The target is the small ribosomal subunit protein bS6 from Actinomycetota, or possibly one domain of it. Its site is a face of beta strands and neighboring loops, where hydrophobic and aromatic side chains lie among charged ones.

Target sequence: MRRYEMMIIVTDTLEEEAAVAAFDRAKDILAQQGGTLLDEAWWGRRKLAYEINKRDFGYYGVLDFEGTSEAVAELERLLKISDDIVRFKTVRPEIRVRASA

The starting binder, a helical minibinder of 82 residues: GPEEEERQRNMEELARIAEEMSEEDLFSLVFYAMVAAEENATDFSGLARFPNGERLRSLFERLSLDDVLQVVIYVLIELHRQ

In silico complex, binder last:
């Protein structure tokens, strides 16, 4: 079991209520895979890099959780095939960036 | 050792740049880095559009994209934790 943070970007072609529902589905998948949600954040609609995909905006959310690497892999697999998810990235919480000598 | 110390210095420099960026630019940088990592990009000339673009390009070349994402997503999350 490790602590993870996953940033999820939902397509801006959805109304916000529907985008929240897509984010909620990711939380459901996490629970089904035996992960434990510790915290979440919904950042709402934000600007994306325009020249990459002709998209100006997306909805950003973050899941802060504990789980196995297998649970993370399955969550990532299901998000990859979802039409509503533009991108996601899983990172480990790290505070050493500022504290390193 | 010296390689880990250099990695840490580079990550700290990236964090300092990211902490000075506007929220809008930082979101765009995170998205750029996510696409770059997914595509296994090796050309970071597109970073010139950002403030400190040449420093960012140099750091992207010296760090793994996984380390880049770790830093920039961490900074973004910390900005919103307040």
């Amino acid at each position: 079991m490790r602590r993870y943070e996953m940033m999820i970007i939902v397509t801006d072609t959805l109304e916000e209520e529907a985008a929240v529902a897509a984010f909620d589905r990711a939380k459901d998948i996490l629970a089904q895979q035996g992960g434990t949600l510790l915290d979440e954040a919904w950042w709402g609609r934000r600007k994306l890099a325009y020249e990459i995909n002709k998209r100006d905006f997306g909805y950003y959310g973050v899941l802060d959780f504990e789980g196995t690497s297998e649970a993370v892999a399955e969550l990532e697999r299901l998000l990859k095939i979802s039409d509503d998810i533009v991108r996601f990235k899983t990172v480990r919480p790290e505070i050493r960036v500022r504290a390193s000598a | 050792g010296p390689e880990e110390e250099e990695r840490q210095r580079n990550m700290e420099e990236l964090a300092r740049i990211a902490e000075e960026m506007s929220e809008e630019d930082l979101f765009s940088l995170v998205f750029y880095a996510m696409v770059a990592a997914e595509e296994n990009a090796t050309d970071f000339s597109g970073l010139a559009r950002f403030p400190n673009g040449e420093r960012l390009r140099s750091l992207f070349e010296r760090l793994s994209l996984d380390d880049v994402l770790q830093v920039v997503i961490y900074v973004l999350i910390e900005l919103h934790r307040q």

Every structure here is computed, and every verdict rests on a predicted interface score, with no affinity measured. Each mutant is made from and compared with the reference, the best design so far. Mutations are always in the binder.

Gln70, in helix 5, hydrogen bonds to the backbone of target Arg92. What does shortening it with Gln70Asn do?

Prediction: Computed binding holds steady. Asn70 loses that bond and only grazes target Lys89 and Val91, so the bond appears dispensable here.

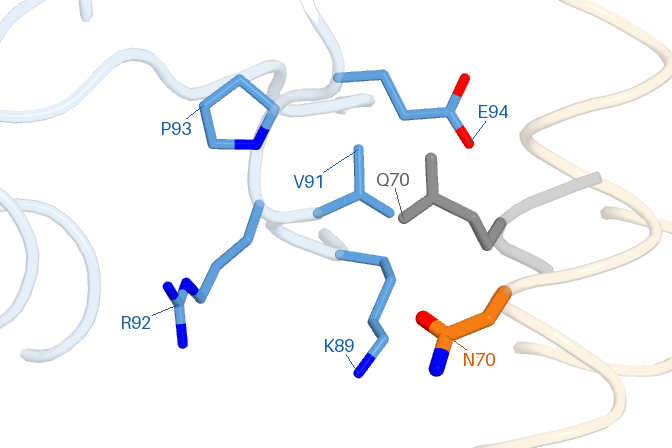
Gln70Asn near target Lys89, Val91 and Arg92, with the old side chain gray, the new one orange and target residues blue. Only one of the repeated predictions is pictured each time, with dashes for its possible hydrogen bonds; the text goes by what most predictions agree on, which may be fewer bonds.

Asp66, also in helix 5, forms a salt bridge with target Lys89. What happens when Asp66Leu removes the charge?

Prediction: The mutant is level with the reference by the score. Leu66 hardly reaches the lysine, suggesting that the bridge adds little.

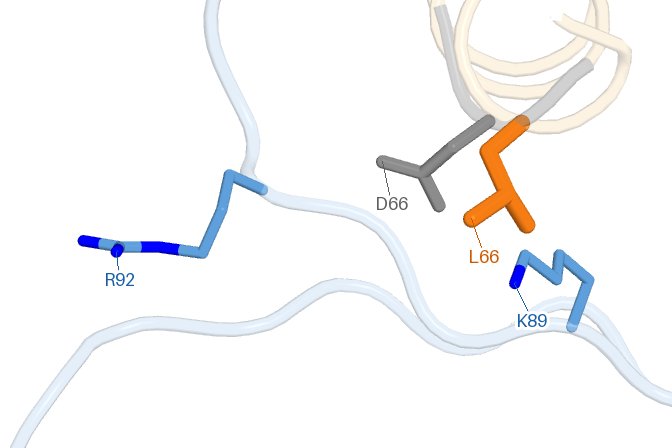
Asp66Leu beside target Lys89 and Arg92.

How does an aromatic ring, Asp66Phe, fare in place of the same salt bridge?

Prediction: There is no clear change. Phe66 only brushes target Lys89, so its bulk seems to go unused. Elsewhere, binder Arg81 pairs with target Asp39.

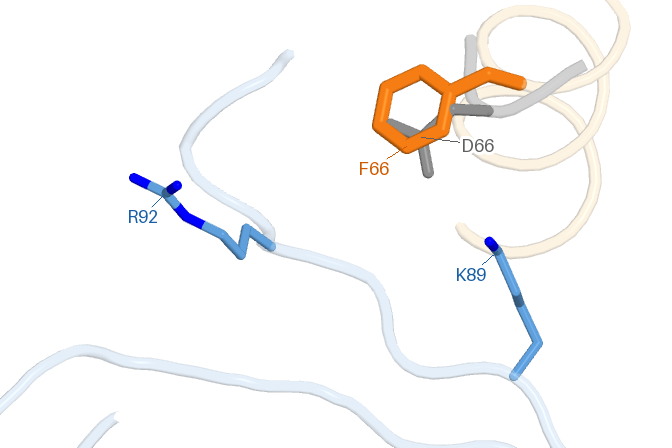
Asp66Phe with target Lys89 and Arg92.

In helix 2, Glu23 makes a salt bridge with target Arg46. What follows from Glu23Leu?

Prediction: Computed binding stays about the same. Leu23 finds no lasting partner on the target. An exposed ion pair competes with water, which may explain why losing it costs so little.

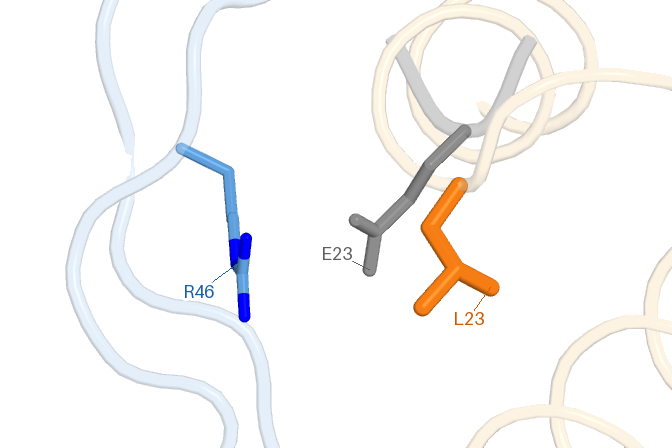
Glu23Leu and target Arg46.

What if Asp66Met puts a flexible, nonpolar chain where the aspartate pairs with target Lys89?

Prediction: The two designs are comparable by the score. Met66 does rest against the lysine, apparently trading one modest contact for another.

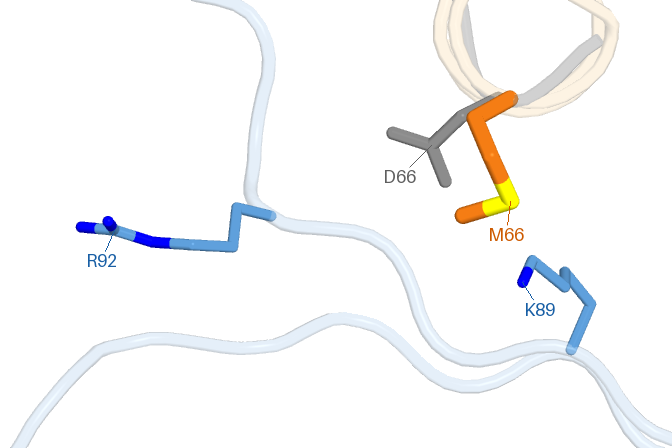
Asp66Met next to target Lys89 and Arg92.

Gln70Ser leaves a small hydroxyl side chain where glutamine reaches the backbone of target Arg92. Does that reach matter?

Prediction: Computed binding is essentially unchanged. Ser70 gives up the bond and skims target Val91 and Ile95. As with asparagine, a smaller polar residue seems to be accommodated.

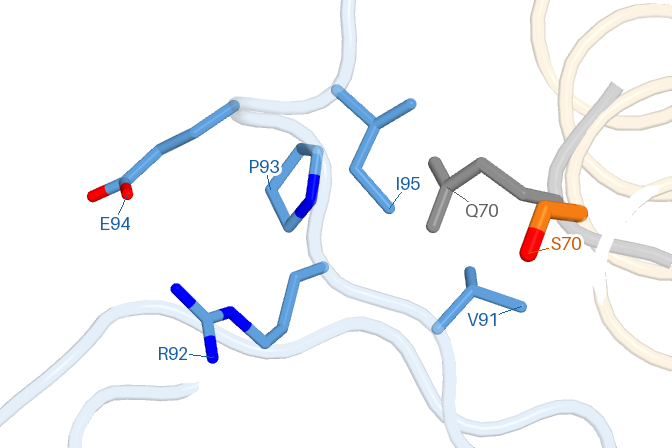
Gln70Ser along the target stretch from Val91 to Ile95.

Asp66Arg reverses the charge that pairs with target Lys89. How does the interface respond?

Prediction: The score scarcely moves. Arg66 makes no stable target contact and can presumably turn toward solvent, away from the positive lysine.

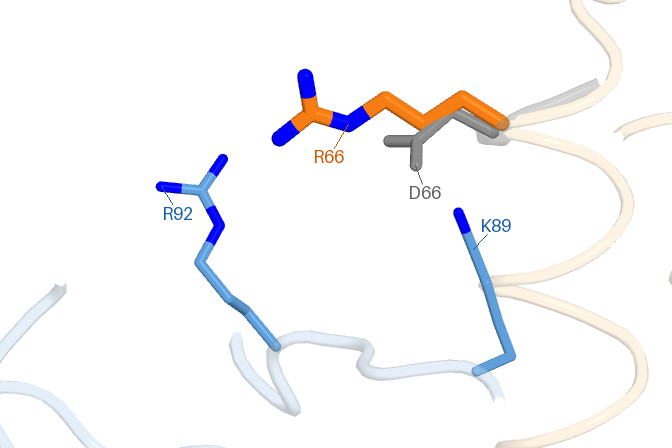
Asp66Arg near target Lys89 and Arg92.

Arg81, at the end of helix 5, forms a salt bridge with target Glu5. Where does Arg81His rank?

Prediction: It ranks alongside the reference. His81 hydrogen bonds to target Asp39, and binder Tyr74 meets target Arg98. These contacts may offset the missing bridge.

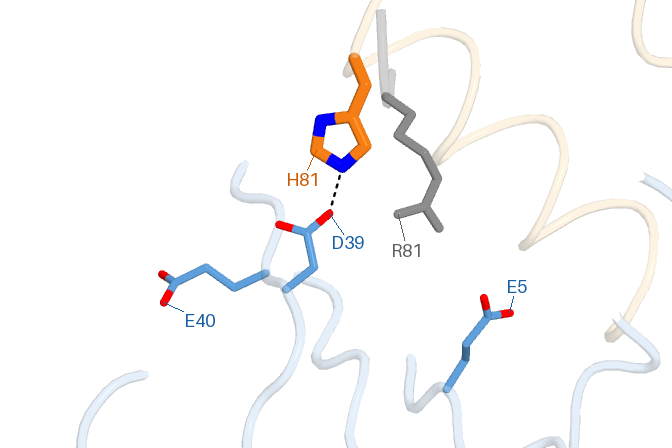
Arg81His with target Glu5, Asp39 and Glu40.

Val35, in helix 2, sits against target Ile52 and Arg87. What comes of the longer, polar Val35Gln?

Prediction: Computed binding is much as before. Gln35 instead touches target Asn53 and hydrogen bonds to it. This loop plausibly offers both polar and nonpolar partners of similar worth.

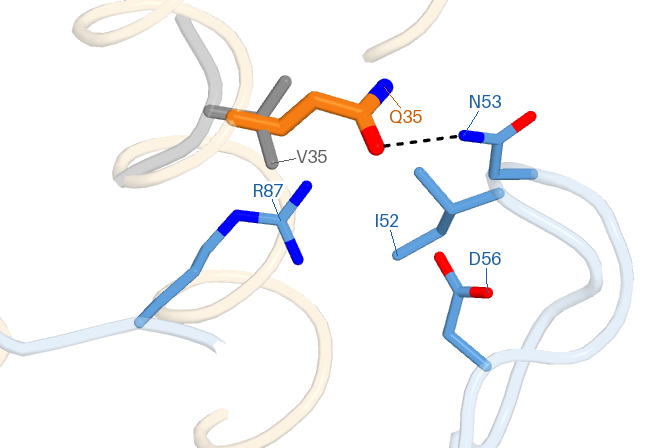
Val35Gln among target Ile52, Asn53 and Arg87.

Leu76, in helix 5, lies against target Met7 and Trp43. What does the charge of Leu76Glu do there?

Prediction: By the score, it makes little difference. Glu76 keeps both contacts, perhaps using its methylene groups while the carboxylate stays in water.

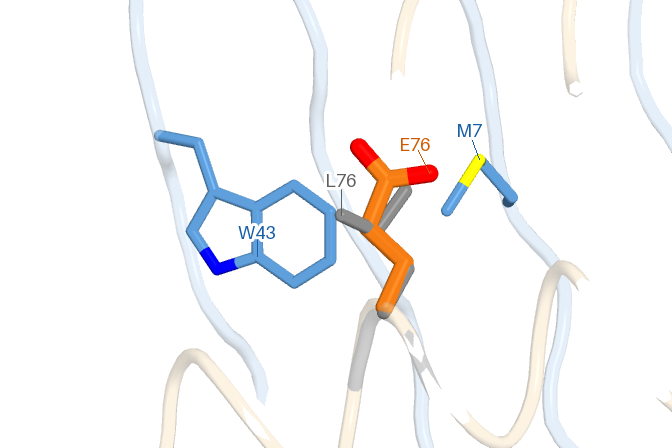
Leu76Glu beside target Met7 and Trp43.

Glu23Tyr offers target Arg46 an aromatic ring in place of a salt bridge. How does the exchange turn out?

Prediction: It comes out even, and the starting design remains the reference. Tyrosine can stack with arginine, but Tyr23 holds no steady contact, again suggesting that this position contributes little.

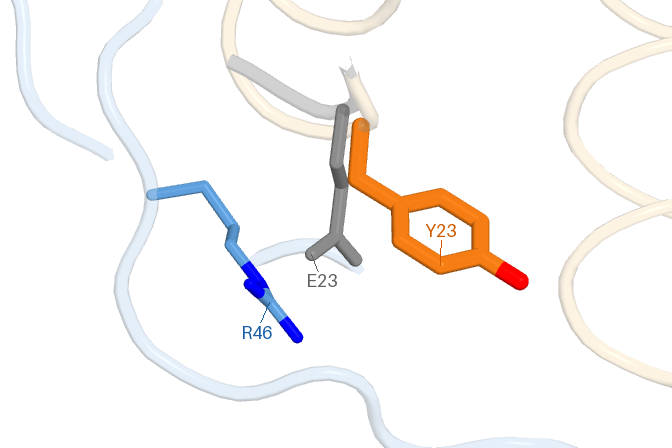
Glu23Tyr and target Arg46.

Phe27, in helix 2, nestles among target Trp43, Arg46 and Tyr60. What is the effect of adding a hydroxyl with Phe27Tyr?

Prediction: Computed binding goes up sharply, and this mutant becomes the reference. Tyr27 keeps the same neighbors. Binder Glu24 now touches target Ala49, binder Ser28 switches from touching that alanine to hydrogen bonding with its backbone, and binder Phe31 reaches target Arg55.

A ring with a polar tip probably suits these partly polar surroundings, and it may settle helix 2 against the target loop. The contact of binder Glu12 with target Ser100 disappears, but it does so in every earlier mutant too and is unlikely to explain the gain.

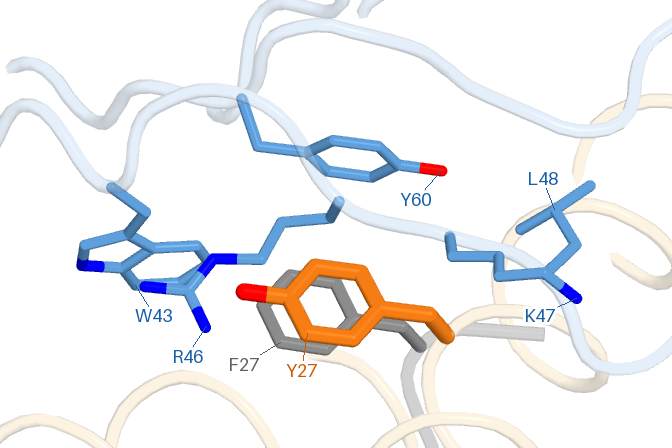
Phe27Tyr among target Trp43, Arg46 and Tyr60.

Leu69, in helix 5, leans on target Lys89. With Tyr27 in place, what does Leu69Asn do?

Prediction: The mutant is far inferior by the score. Asn69 still touches the lysine, but binder Glu24 loses target Lys47 and Ala49, and binder Phe31 loses target Val86. A small amide likely fits the lysine's hydrocarbon stem less well, and the distant losses suggest that leucine helps seat the whole binder.

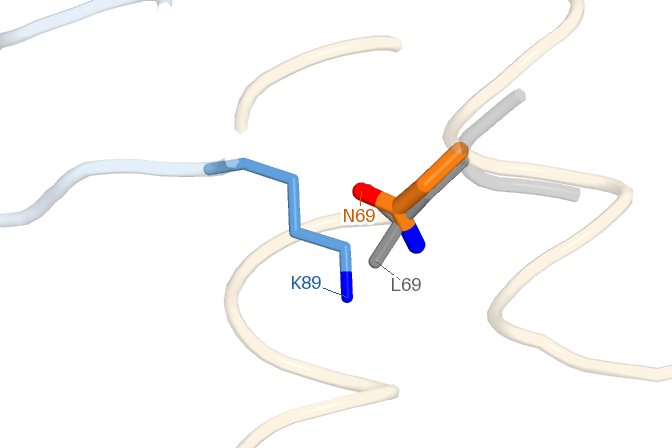
Leu69Asn against target Lys89.

Binder Arg49, in helix 3, contacts target Tyr50. How does the uncharged Arg49Gln compare?

Prediction: Computed binding is about equal, so arginine stays. Gln49 keeps the contact and adds a hydrogen bond from its own backbone to the tyrosine. The positive charge appears unnecessary.

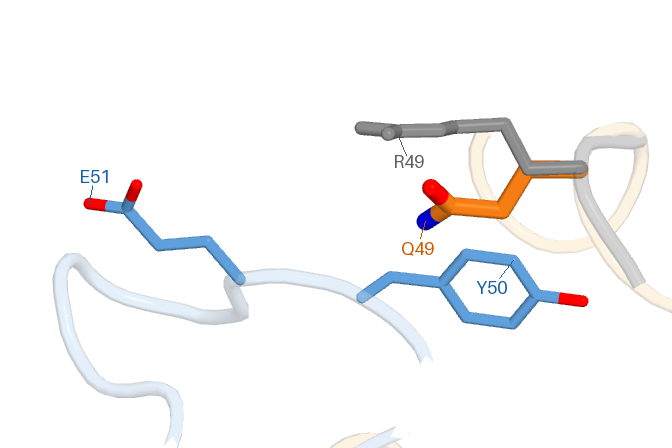
Arg49Gln near target Tyr50 and Glu51.

Glu24, in helix 2, rests on target Lys47 and Ala49. What happens when Glu24Asp keeps the charge but removes a methylene?

Prediction: Computed binding goes down steeply. Asp24 only just reaches target Lys47 and no longer meets Ala49, while binder Arg81 comes close to the like charge of target Arg3. Since both residues are acidic, length is the likely requirement.

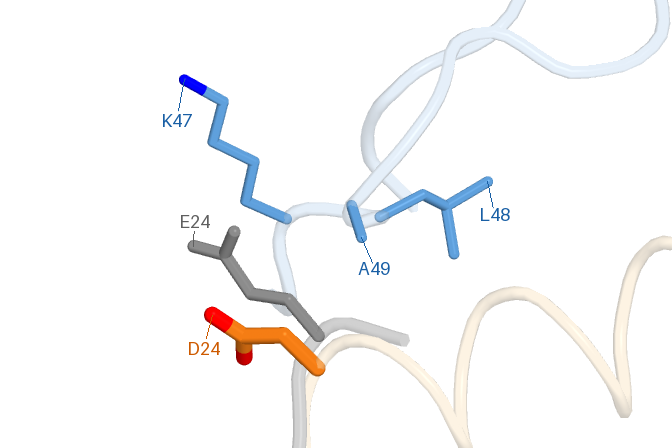
Glu24Asp beside target Lys47, Leu48 and Ala49.

Tyr74, in helix 5, touches target Val97. What results from removing its side chain with Tyr74Gly?

Prediction: This mutant is superior by the score and becomes the reference, carrying Tyr27 with it. Gly74 itself merely grazes target Arg96, but binder Ala15, Arg16 and Glu78 gain contacts with target Arg98, Ala99 and Arg96, respectively. Glycine usually destabilizes a helix, yet here removing the ring may let the target's tail lie closer to helices 1 and 5.

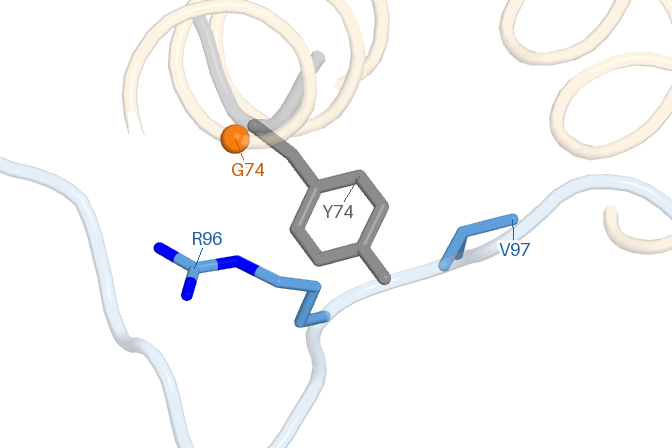
Tyr74Gly with target Arg96 and Val97.

In this reference, binder Arg49 still lies against target Tyr50. What does Arg49Gln do alongside Gly74?

Prediction: Once again the score is about the same. Gln49 stays on the tyrosine, which seems to be enough, although binder Glu12 parts from target Val97.

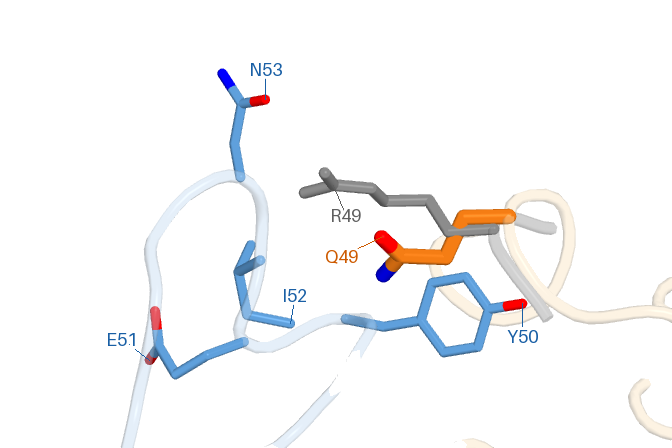
Arg49Gln along the target loop from Tyr50 to Asn53.

Binder Gln70 now touches target Ile95 as well as bonding to the backbone of target Arg92. How does Gln70Tyr fare?

Prediction: It is inferior by a wide margin. Tyr70 makes only glancing contacts with the target, and binder Met11, Ala15 and Arg16 lose target Val97, Arg98 and Ala99. Asparagine and serine give up the same bond harmlessly, though in the starting design, so the likelier cause is a bulky ring displacing the tail.

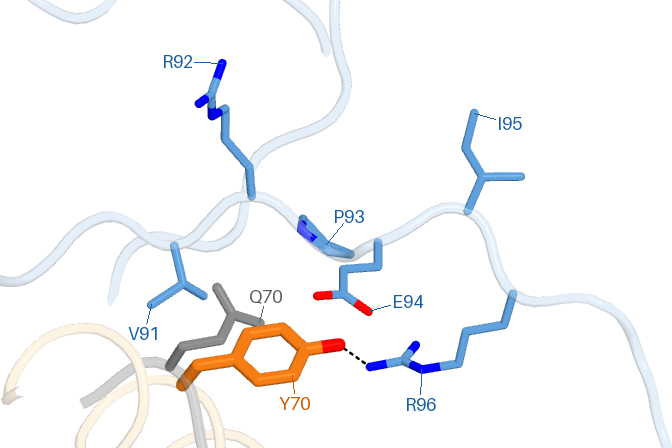
Gln70Tyr along the target stretch from Val91 to Arg96.

What if Arg49Asn puts a short amide where the binder's arginine meets target Tyr50?

Prediction: Computed binding shows no real shift, and the reference stands. Asn49 preserves the contact, suggesting that neither length nor charge is critical here.

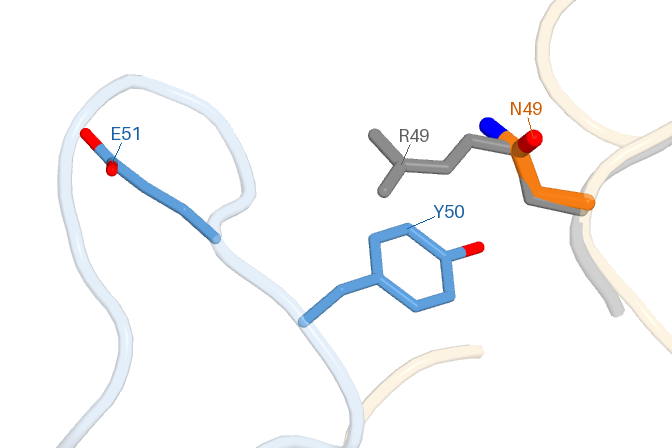
Arg49Asn beside target Tyr50 and Glu51.

The best design overall carries Phe27Tyr and Tyr74Gly. It is far superior to the start by the score, and its interface is predicted with confidence.

Its sequence: GPEEEERQRNMEELARIAEEMSEEDLYSLVFYAMVAAEENATDFSGLARFPNGERLRSLFERLSLDDVLQVVIGVLIELHRQ

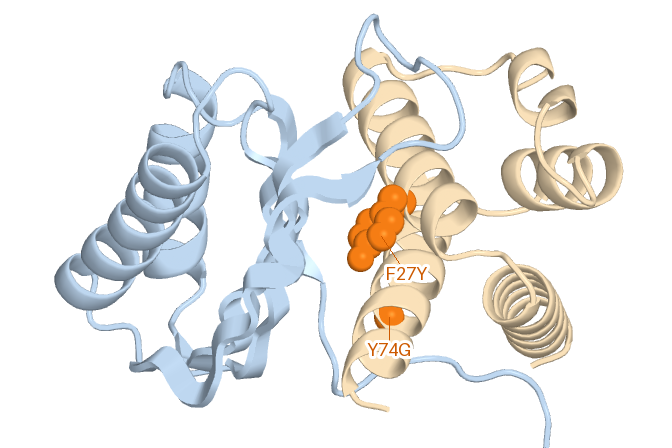
The whole complex, with the target pale blue, the binder pale orange and the changes Phe27Tyr and Tyr74Gly as orange spheres.

What, then, does this target want from a binder? In helix 2, the predictions favor tyrosine at position 27, which in the final model lies among target Trp43, Arg46 and Tyr60 and hydrogen bonds to the arginine. They also favor the reach of glutamate at 24 toward target Lys47 and Ala49. In helix 5, they favor a hydrophobic leucine at 69 against target Lys89, and glycine over tyrosine at 74, probably to leave room for the target's tail.

Binder Phe31, Met34, Ile73 and Ile77 cover the strand face around target Met7, Ile9 and Val62 with nonpolar side chains, although no mutant tests them. Binder positions 23, 35, 49, 66, 76 and 81 accept the substitutions tried, and none of the salt bridges removed appears essential by itself. The predictions argue against shortening Glu24 to aspartate, putting a small polar residue at 69, or placing a bulky ring at 70, where glutamine or, in the starting design, a smaller polar side chain serves.